Scientist: What is the target, and where does the binder sit?

Colleague: It is a polymerase beta nucleotidyltransferase domain-containing protein from Chloroflexota, possibly just one domain of it. The site spans a helix bearing tryptophans and leucines, neighbouring strands, and loops, with both acidic and basic residues.

Scientist: The target sequence is: MSHHISPEQLARYRETHRKRREARARALAARREQAWAEARKAARLLKEEFGAQRVVLFGSLVREGGRFFDERSDIDLAVWGMGWRDLLRAWSRLNASPFTFAFDVMLIEDARPSLRERIEHEGVNL

The starting antibody Fv is: VH: QVQLVQSGGGVVQPGRSLKLSCLASGYKRKNQIMNWVKQRPGRGLEWIGRIYPSSGSIHYNQDFKDRFTISRDKSKNTLYLQMNSLRPEDTAVYYCARQEGLSLSDWGQGTLVTVSS VL: DIQMTQSPSTLSASVGDRVTITCKASENSSSLRSWYQQKPGKAPKLLIYGTDYLQTGVPSRFSGSGSGTDFTLTISSLQPDDFATYYCGQYYFGEWTFGQGTKVEVK

The predicted pose of the binder on its target:
Amino acid sequence: MSHHISPEQLARYRETHRKRREARARALAARREQAWAEARKAARLLKEEFGAQRVVLFGSLVREGGRFFDERSDIDLAVWGMGWRDLLRAWSRLNASPFTFAFDVMLIEDARPSLRERIEHEGVNL
Amino acid sequence: QVQLVQSGGGVVQPGRSLKLSCLASGYKRKNQIMNWVKQRPGRGLEWIGRIYPSSGSIHYNQDFKDRFTISRDKSKNTLYLQMNSLRPEDTAVYYCARQEGLSLSDWGQGTLVTVSS
Amino acid sequence: DIQMTQSPSTLSASVGDRVTITCKASENSSSLRSWYQQKPGKAPKLLIYGTDYLQTGVPSRFSGSGSGTDFTLTISSLQPDDFATYYCGQYYFGEWTFGQGTKVEVK
């Protein structure tokens, strides 16, 4: 009884898995592009309607070219010039149409020192 | 009116698995982060993890991520907690809770899980 | 890691008493605190959000205050319905942390 797959069967298995990996990579790339668009839209909203002076995108969407940003990831924003009462008012806007991603918005005053250093080092002003 | 109706608990032997359910009604999907919270008898509240059902975004408490999995059924507004390799210290009431803004505004009635031989 | 410590762990009080429960965080990393009431056999119920805002339907005898690392829940005149366990909670960067609880019981 042979435990080996035929060369033809192995080739088909490898091609199918390669196609699936490539399709997933394209989907994640498109998702990253959509997330950037929504992040910029959120930043405009926070600045124009809620008084944010500065909005910085950080976390998995930015770090290492978005390598770790997947279908389960949040969009992480740090904000300057807003209070937590402003954030509570903005929260409902960020969790409604047209936004489709989960946002995790942090007041910079609430960031622990190591996280603040990460935000300043790797973050992108929006 | 938001209502969270929980089910799926019971008595189970150590090493077994159990899946808890939380059926949500009366809310708009897009503004709801859902959480699981554990409470051992006579003890306080311990956060397990949360999910944003519209996107599938999930965060776990590190203490639970190796054995517990959060998932949802988008079509039924149902949240699940899959608990594997159960231990006696997992004996607790498990709550699902809806996060509105930055508070846990609505809680399910709780589901008792008892792990004993 | 933020640790939340409530004081006292247990409090004996009489109807009409002013009750004060404190919640101390190990780091000044959030201005957001919520307070929850839990009665035996029941789920927790949100009382206070955003440190000092009363949830709808919560009596005005409940109030919250605080800043930095120190937060307080006050019941101005304790009522029979208020004998329960109280928890403070904090949301930080995707994670929840709770205090260990304060049981308010009949003196």

How do we judge a mutation?

Colleague: Its effect is inferred from a modelled complex, so structures and outcomes alike are computed, not measured. Numbering is sequential along each chain. Binder residues carry VH or VL, and all others are the target's.

Scientist: The first trial combines VH lysine 30 to aspartate, VH glycine 101 to proline, VL serine 29 to valine and VL tyrosine 92 to leucine. The lysine has no steady contact, the glycine grazes Trp91, and the serine grazes Asp110 and Arg112. The tyrosine lies against Met106, Arg112 and Leu115, hydrogen-bonding to Arg112's backbone. Is the variant predicted to bind less or more avidly?

Colleague: Far less avidly. No reliable pose emerges, so no single mutation can be blamed. The start remains the working design.

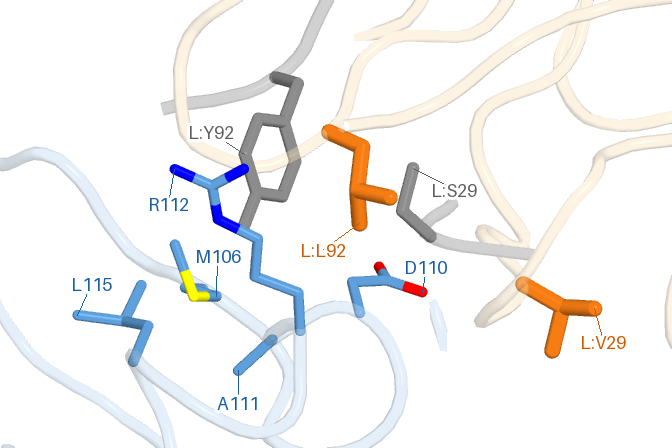
VL tyrosine 92 to leucine and serine 29 to valine near Met106, Asp110 and Arg112, with old side chains gray, new ones orange and target residues blue. Dashes in these pictures mark polar contacts in a single prediction; the text follows the consensus of the predictions, so the two can differ.

Scientist: In CDR-L3, VL Gly94 hydrogen-bonds to Asp104 through its backbone. Does glycine 94 to lysine make the modelled binder stickier?

Colleague: Yes, stickier, and this becomes the working design. The lysine keeps that bond and adds salt bridges to Asp74 and Asp76, while VL Tyr91 gains contact with Trp91. A positive charge probably suits this cluster of aspartates.

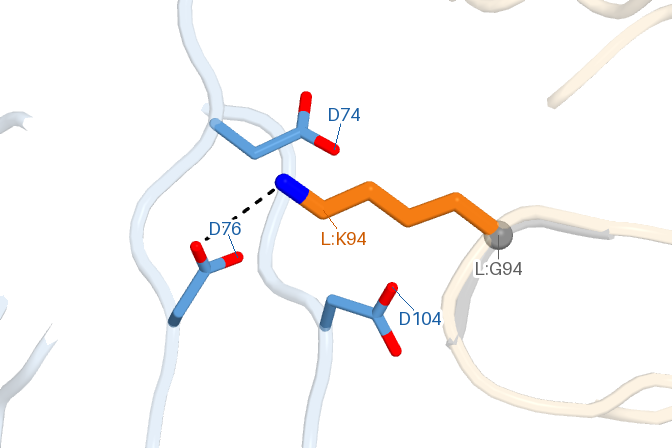
VL glycine 94 to lysine, with Asp74, Asp76 and Asp104.

Scientist: Next come VH serine 57 to lysine, VH leucine 102 to tyrosine, VL serine 29 to asparagine and VL phenylalanine 93 to arginine. VH Ser57 hydrogen-bonds to Asp74 and Arg72's backbone, and the leucine touches Leu87 and Trp91. VL Ser29 grazes Asp110, and the phenylalanine nestles against Phe58, Met106 and Leu115. True or false: these are predicted to favor binding.

Colleague: False; they strongly disfavor it. The pose shifts. The lysine pairs with Asp74, the tyrosine bonds to Val105's backbone and the asparagine meets Arg112, but VH Arg50 loses Asp74 and the new arginine makes only glancing contacts. Putting a charge on that hydrophobic patch may be costly, though it isn't isolated.

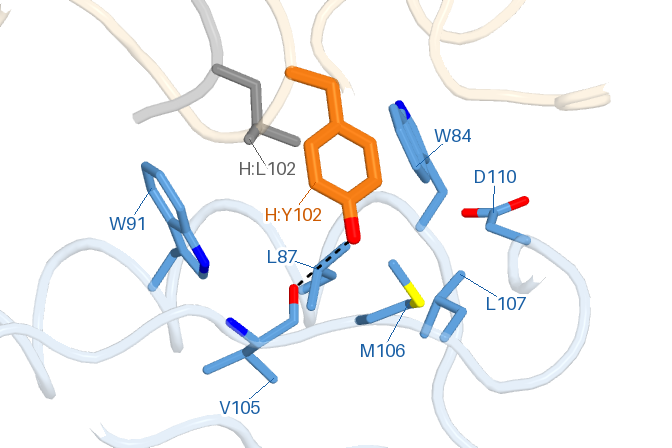
VH leucine 102 to tyrosine, with Trp84, Leu87, Trp91 and Val105.

Scientist: In CDR-H3, VH Gly101 grazes Trp91. With glycine 101 to proline alone, is predicted binding less or more avid?

Colleague: About equally avid, so the glycine stays. Proline only brushes Leu88 and Trp91, and VL Lys94 loses its backbone bond. The loop seems to tolerate the stiffer residue.

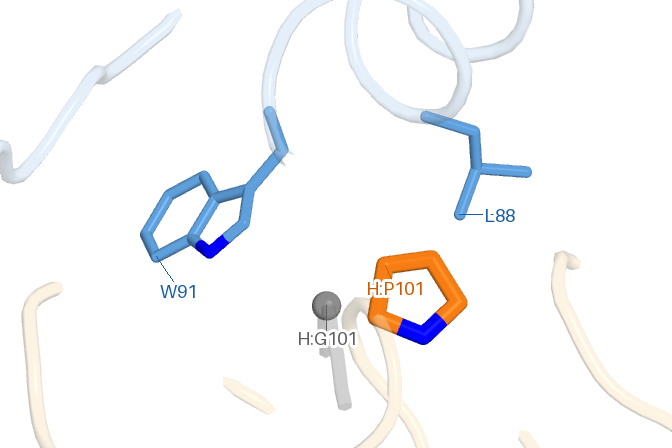
VH glycine 101 to proline, with Leu88 and Trp91.

Scientist: In CDR-H2, VH Tyr52 rests on Phe101 and Ala102. Is tyrosine 52 to histidine expected to make the binder stickier?

Colleague: No, about equally sticky, and it isn't kept. Histidine touches only Ala102, suggesting the Phe101 contact adds little.

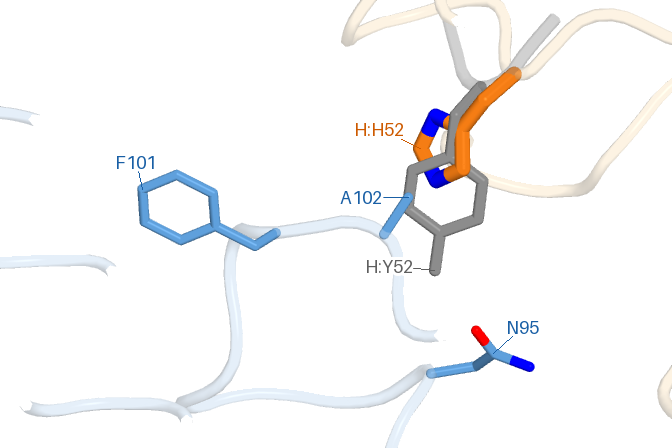
VH tyrosine 52 to histidine, with Asn95, Phe101 and Ala102.

Scientist: Now take VH glycine 56 to alanine with VL serine 31 to aspartate, tyrosine 53 to aspartate and phenylalanine 93 to proline. The glycine grazes Arg72, and the serine hydrogen-bonds to Trp84. The tyrosine bonds to Arg85 and touches Leu88, and the phenylalanine covers Phe58, Met106 and Leu115. True or false: the predictions favor this set.

Colleague: False; predicted binding is far worse, with no dependable pose. Removing two aromatic contacts is a plausible cause, but the mutations can't be separated.

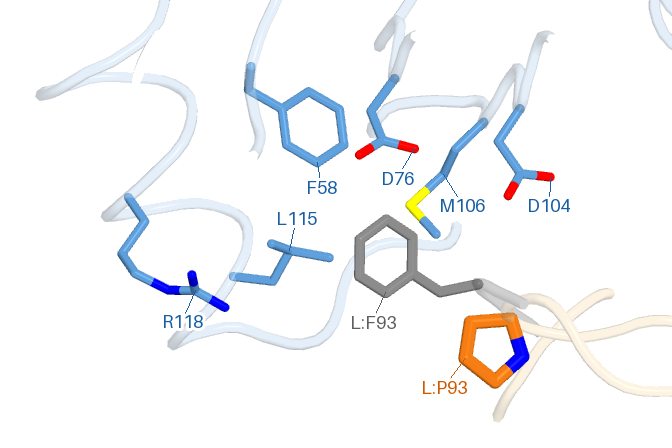
VL phenylalanine 93 to proline, with Phe58, Met106 and Leu115.

Scientist: In CDR-H1, VH Arg29 touches Ala96. Is the arginine 29 to leucine variant predicted to bind less or more avidly?

Colleague: About equally, so the arginine stays. Leucine makes no lasting contact, which suggests this position is peripheral.

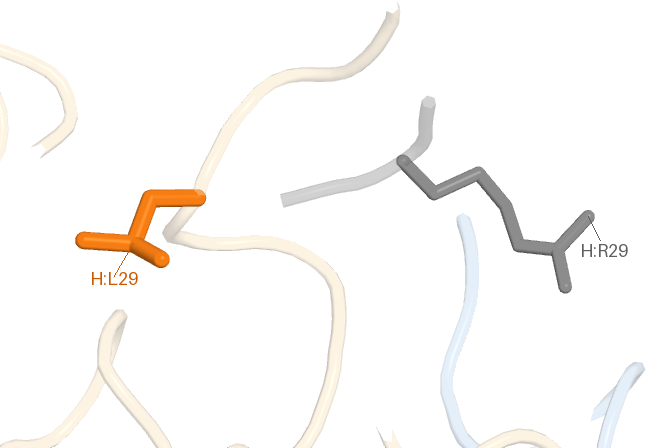
VH arginine 29 to leucine, with the old binder laid onto the new pose and no target residue close enough to draw.

Scientist: In CDR-L1, VL Ser31 lies against Trp84 and hydrogen-bonds to it. Does serine 31 to alanine make the modelled binder stickier?

Colleague: No, about as sticky, and the serine stays. Alanine still touches Trp84, so the hydrogen bond appears dispensable.

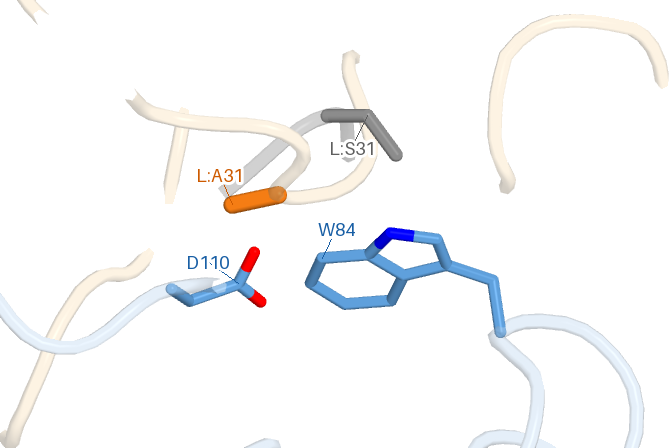
VL serine 31 to alanine, with Trp84 and Asp110.

Scientist: Consider VH arginine 29 to leucine, asparagine 31 to serine and isoleucine 58 to leucine, plus VL serine 30 to isoleucine. The old residues touch Ala96, Asn95, Arg72 (faintly) and Trp84, respectively. True or false: these would favor predicted binding.

Colleague: False; it is essentially unaffected, and none is kept. VH Ser31 bonds to Asn95's backbone, VH Leu29 loses contact, VH Leu58 still grazes Arg72, and VL Ile30 just brushes Asp110. Small gains and losses may cancel.

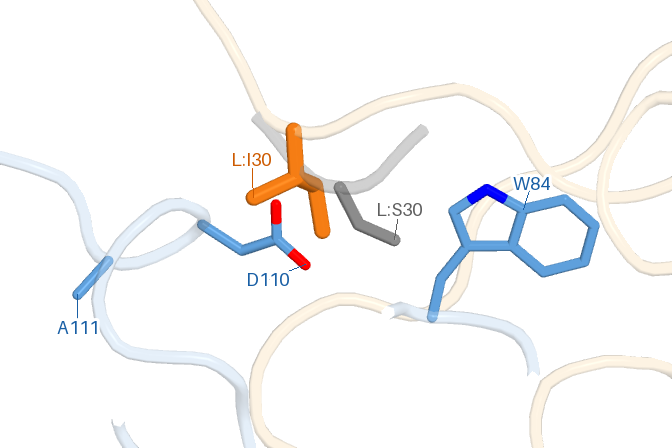
VL serine 30 to isoleucine, with Trp84, Asp110 and Ala111.

Scientist: VH Ser57 hydrogen-bonds to Asp74 and Arg72's backbone. Is the serine 57 to aspartate variant expected to bind less or more avidly?

Colleague: Less avidly, so the serine stays. Aspartate touches both residues but loses those bonds, and VL Lys94 loses its backbone bond too. Repulsion from the nearby Asp74 is the likely reason.

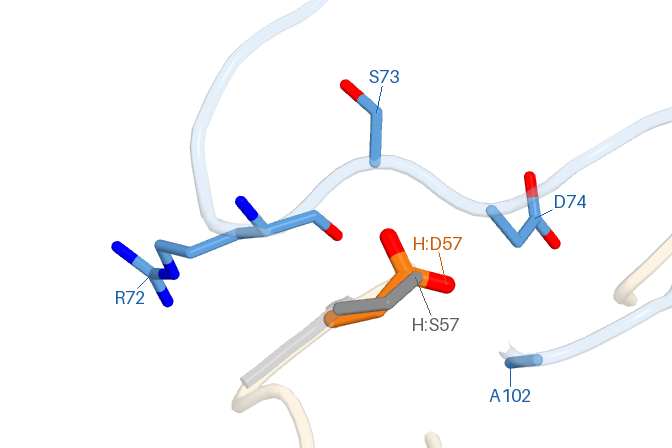
VH serine 57 to aspartate, with Arg72, Ser73 and Asp74.

Scientist: VH Leu102 sits against Leu87 and Trp91. Is leucine 102 to phenylalanine predicted to make the binder stickier?

Colleague: Yes, stickier, and it joins the working design. The ring also reaches Leu88, and VH Ile33 gains contact with Trp91, although VL Tyr91 leaves it and VL Lys94 loses its backbone bond. A larger nonpolar side chain probably covers this helix face better. The earlier tyrosine came with other mutations, so it doesn't rule out rings here.

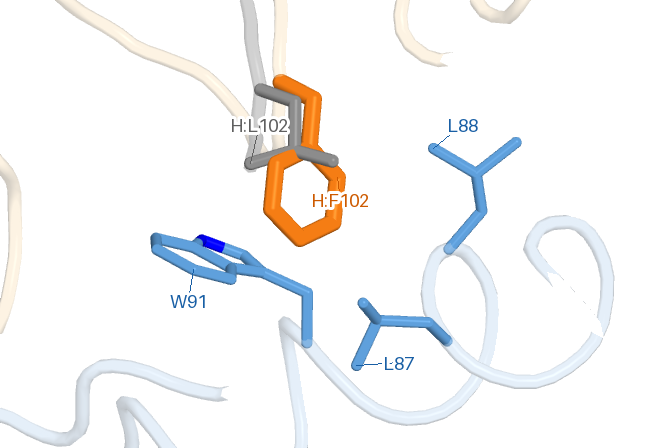
VH leucine 102 to phenylalanine, with Leu87, Leu88 and Trp91.

Scientist: VH Arg50 forms salt bridges with Asp74 and Asp104. True or false: arginine 50 to lysine would favor modelled binding.

Colleague: False; it is about unchanged, so the arginine stays. Lysine merely skims Asp104, and VH Tyr52 and VH Ser57 lose hydrogen bonds. VH His59 gains one to Asp74, which may compensate, but the contacts don't fully explain the tie.

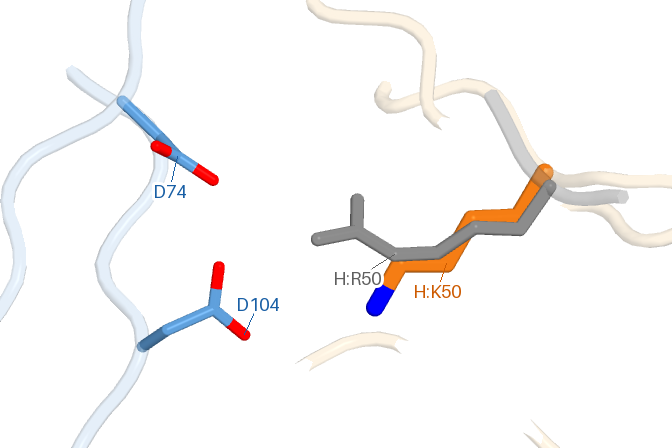
VH arginine 50 to lysine, with Asp74 and Asp104.

Scientist: VH His59 has no steady contact in the working design. With histidine 59 to tyrosine, is predicted binding less or more avid?

Colleague: About the same, and it isn't kept. VL Lys94 regains its backbone bond, but the tyrosine itself doesn't engage the target.

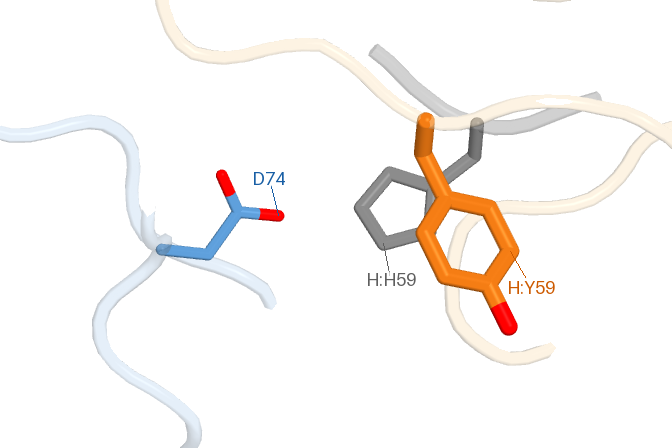
VH histidine 59 to tyrosine, with Asp74.

Scientist: Now come VH isoleucine 33 to phenylalanine, tyrosine 52 to isoleucine and glycine 101 to proline, with VL tyrosine 92 to leucine. The isoleucine touches Trp91 and the glycine grazes it. VH Tyr52 bonds to Asn95 and touches Ala102, while VL Tyr92 lies on Met106 and Arg112, bonding to the latter's backbone. Is the modelled binder stickier?

Colleague: Yes, stickier, and all four enter the working design. VH Phe33 and VH Pro101 both press on Trp91, VH Ile52 keeps Ala102, and VL Leu92 meets Asp110. VH Lys30 reaches Thr100 and VL Thr51 reaches Trp84, while some other contacts go. Enclosing Trp91 may help, but no mutation earns the credit individually. The proline and leucine also featured in the first trial, so their effect may depend on their surroundings, or their partners there caused the loss.

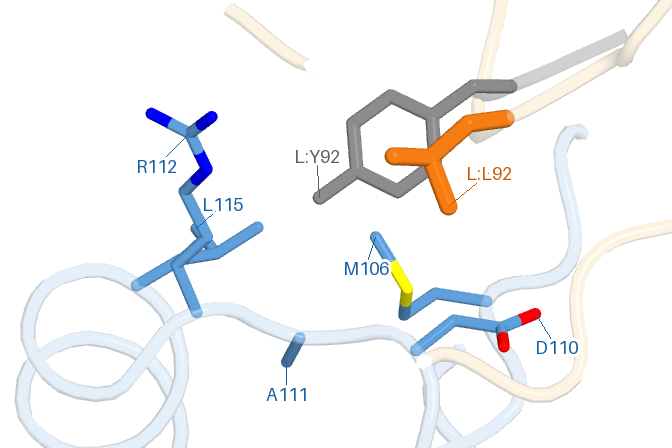
VL tyrosine 92 to leucine, with Met106, Asp110 and Arg112.

Scientist: VL Ser30 now hydrogen-bonds to Asp110 through its backbone. True or false: serine 30 to glutamate is predicted to favor binding.

Colleague: False; it disfavors binding, so the serine stays. The backbone bond survives, but the new Thr100 and Trp84 contacts go, despite gains by VH Asn31 and VH Phe102. Negative charge near Asp110 may be the trouble, since uncharged isoleucine was tolerated in an earlier combination.

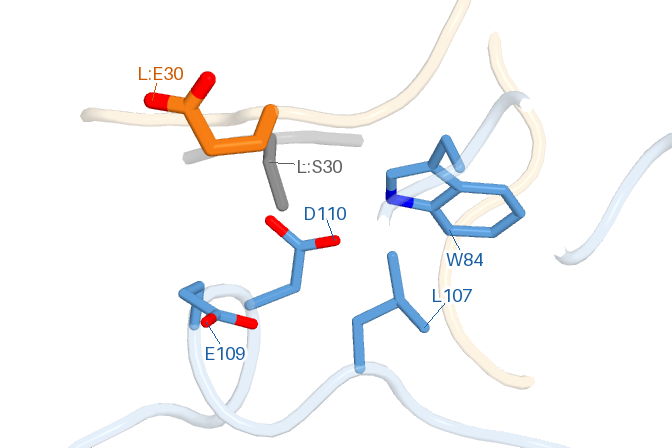
VL serine 30 to glutamate, with Trp84, Glu109 and Asp110.

Scientist: VH Ser54 has no steady contact. Is the serine 54 to threonine variant predicted to bind less or more avidly?

Colleague: About equally, and it isn't kept. Threonine also stays clear of the target, and VH Lys30 loses Thr100 at no evident cost.

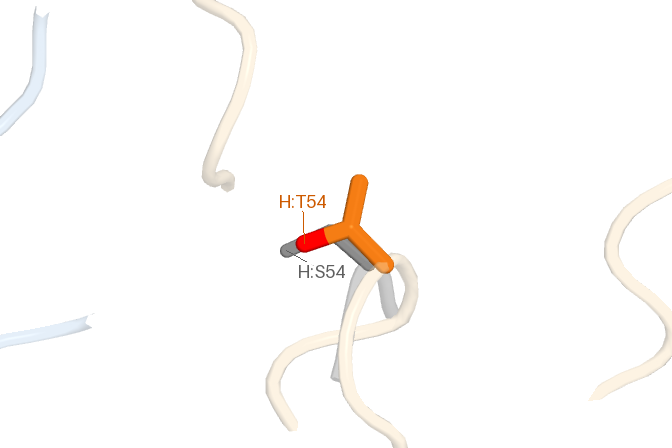
VH serine 54 to threonine, with no target residue close enough to draw.

Scientist: Which design is best overall?

Colleague: The one with VH Phe33, Ile52, Pro101 and Phe102, plus VL Leu92 and Lys94. It is predicted to bind far better than the start, with a confidently modelled interface.

Its sequence is: VH: QVQLVQSGGGVVQPGRSLKLSCLASGYKRKNQFMNWVKQRPGRGLEWIGRIIPSSGSIHYNQDFKDRFTISRDKSKNTLYLQMNSLRPEDTAVYYCARQEPFSLSDWGQGTLVTVSS VL: DIQMTQSPSTLSASVGDRVTITCKASENSSSLRSWYQQKPGKAPKLLIYGTDYLQTGVPSRFSGSGSGTDFTLTISSLQPDDFATYYCGQYLFKEWTFGQGTKVEVK

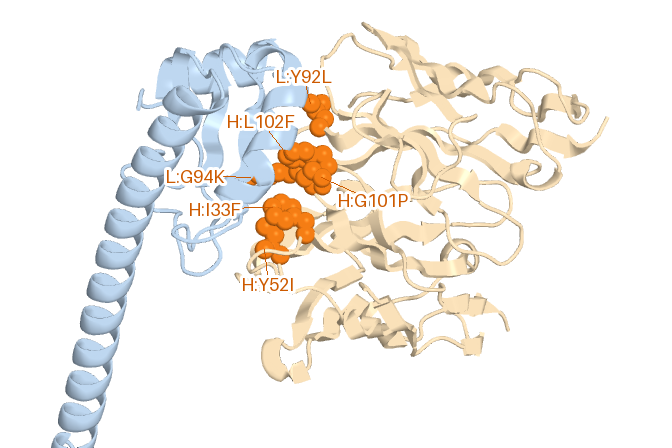
The final complex, with the target pale blue, the binder pale orange and side chains that differ from the start as orange spheres.

Scientist: So what does this target want?

Colleague: The predictions favor nonpolar cover for Leu87, Leu88 and Trp91, most clearly from phenylalanine at VH 102, with VH Phe33 and VH Pro101 alongside. They favor positive charge facing Asp74, Asp76 and Asp104, especially lysine at VL 94, supported by VH Arg50 and a neutral hydrogen-bond donor at VH 57.

The best model also keeps VL Phe93 on Phe58 and Met106, and VL Tyr53 on Arg85 and Leu88, though neither is tested alone. Acids suit the basic spots, where VL Asp52 pairs with Arg85 and VL Glu27 with Arg112. Swaps at VH 29, 54 and 59 change little. The predictions argue against acidic side chains at VH 57 and VL 30, beside the target's own aspartates, and more tentatively against replacing the ring at VL 93.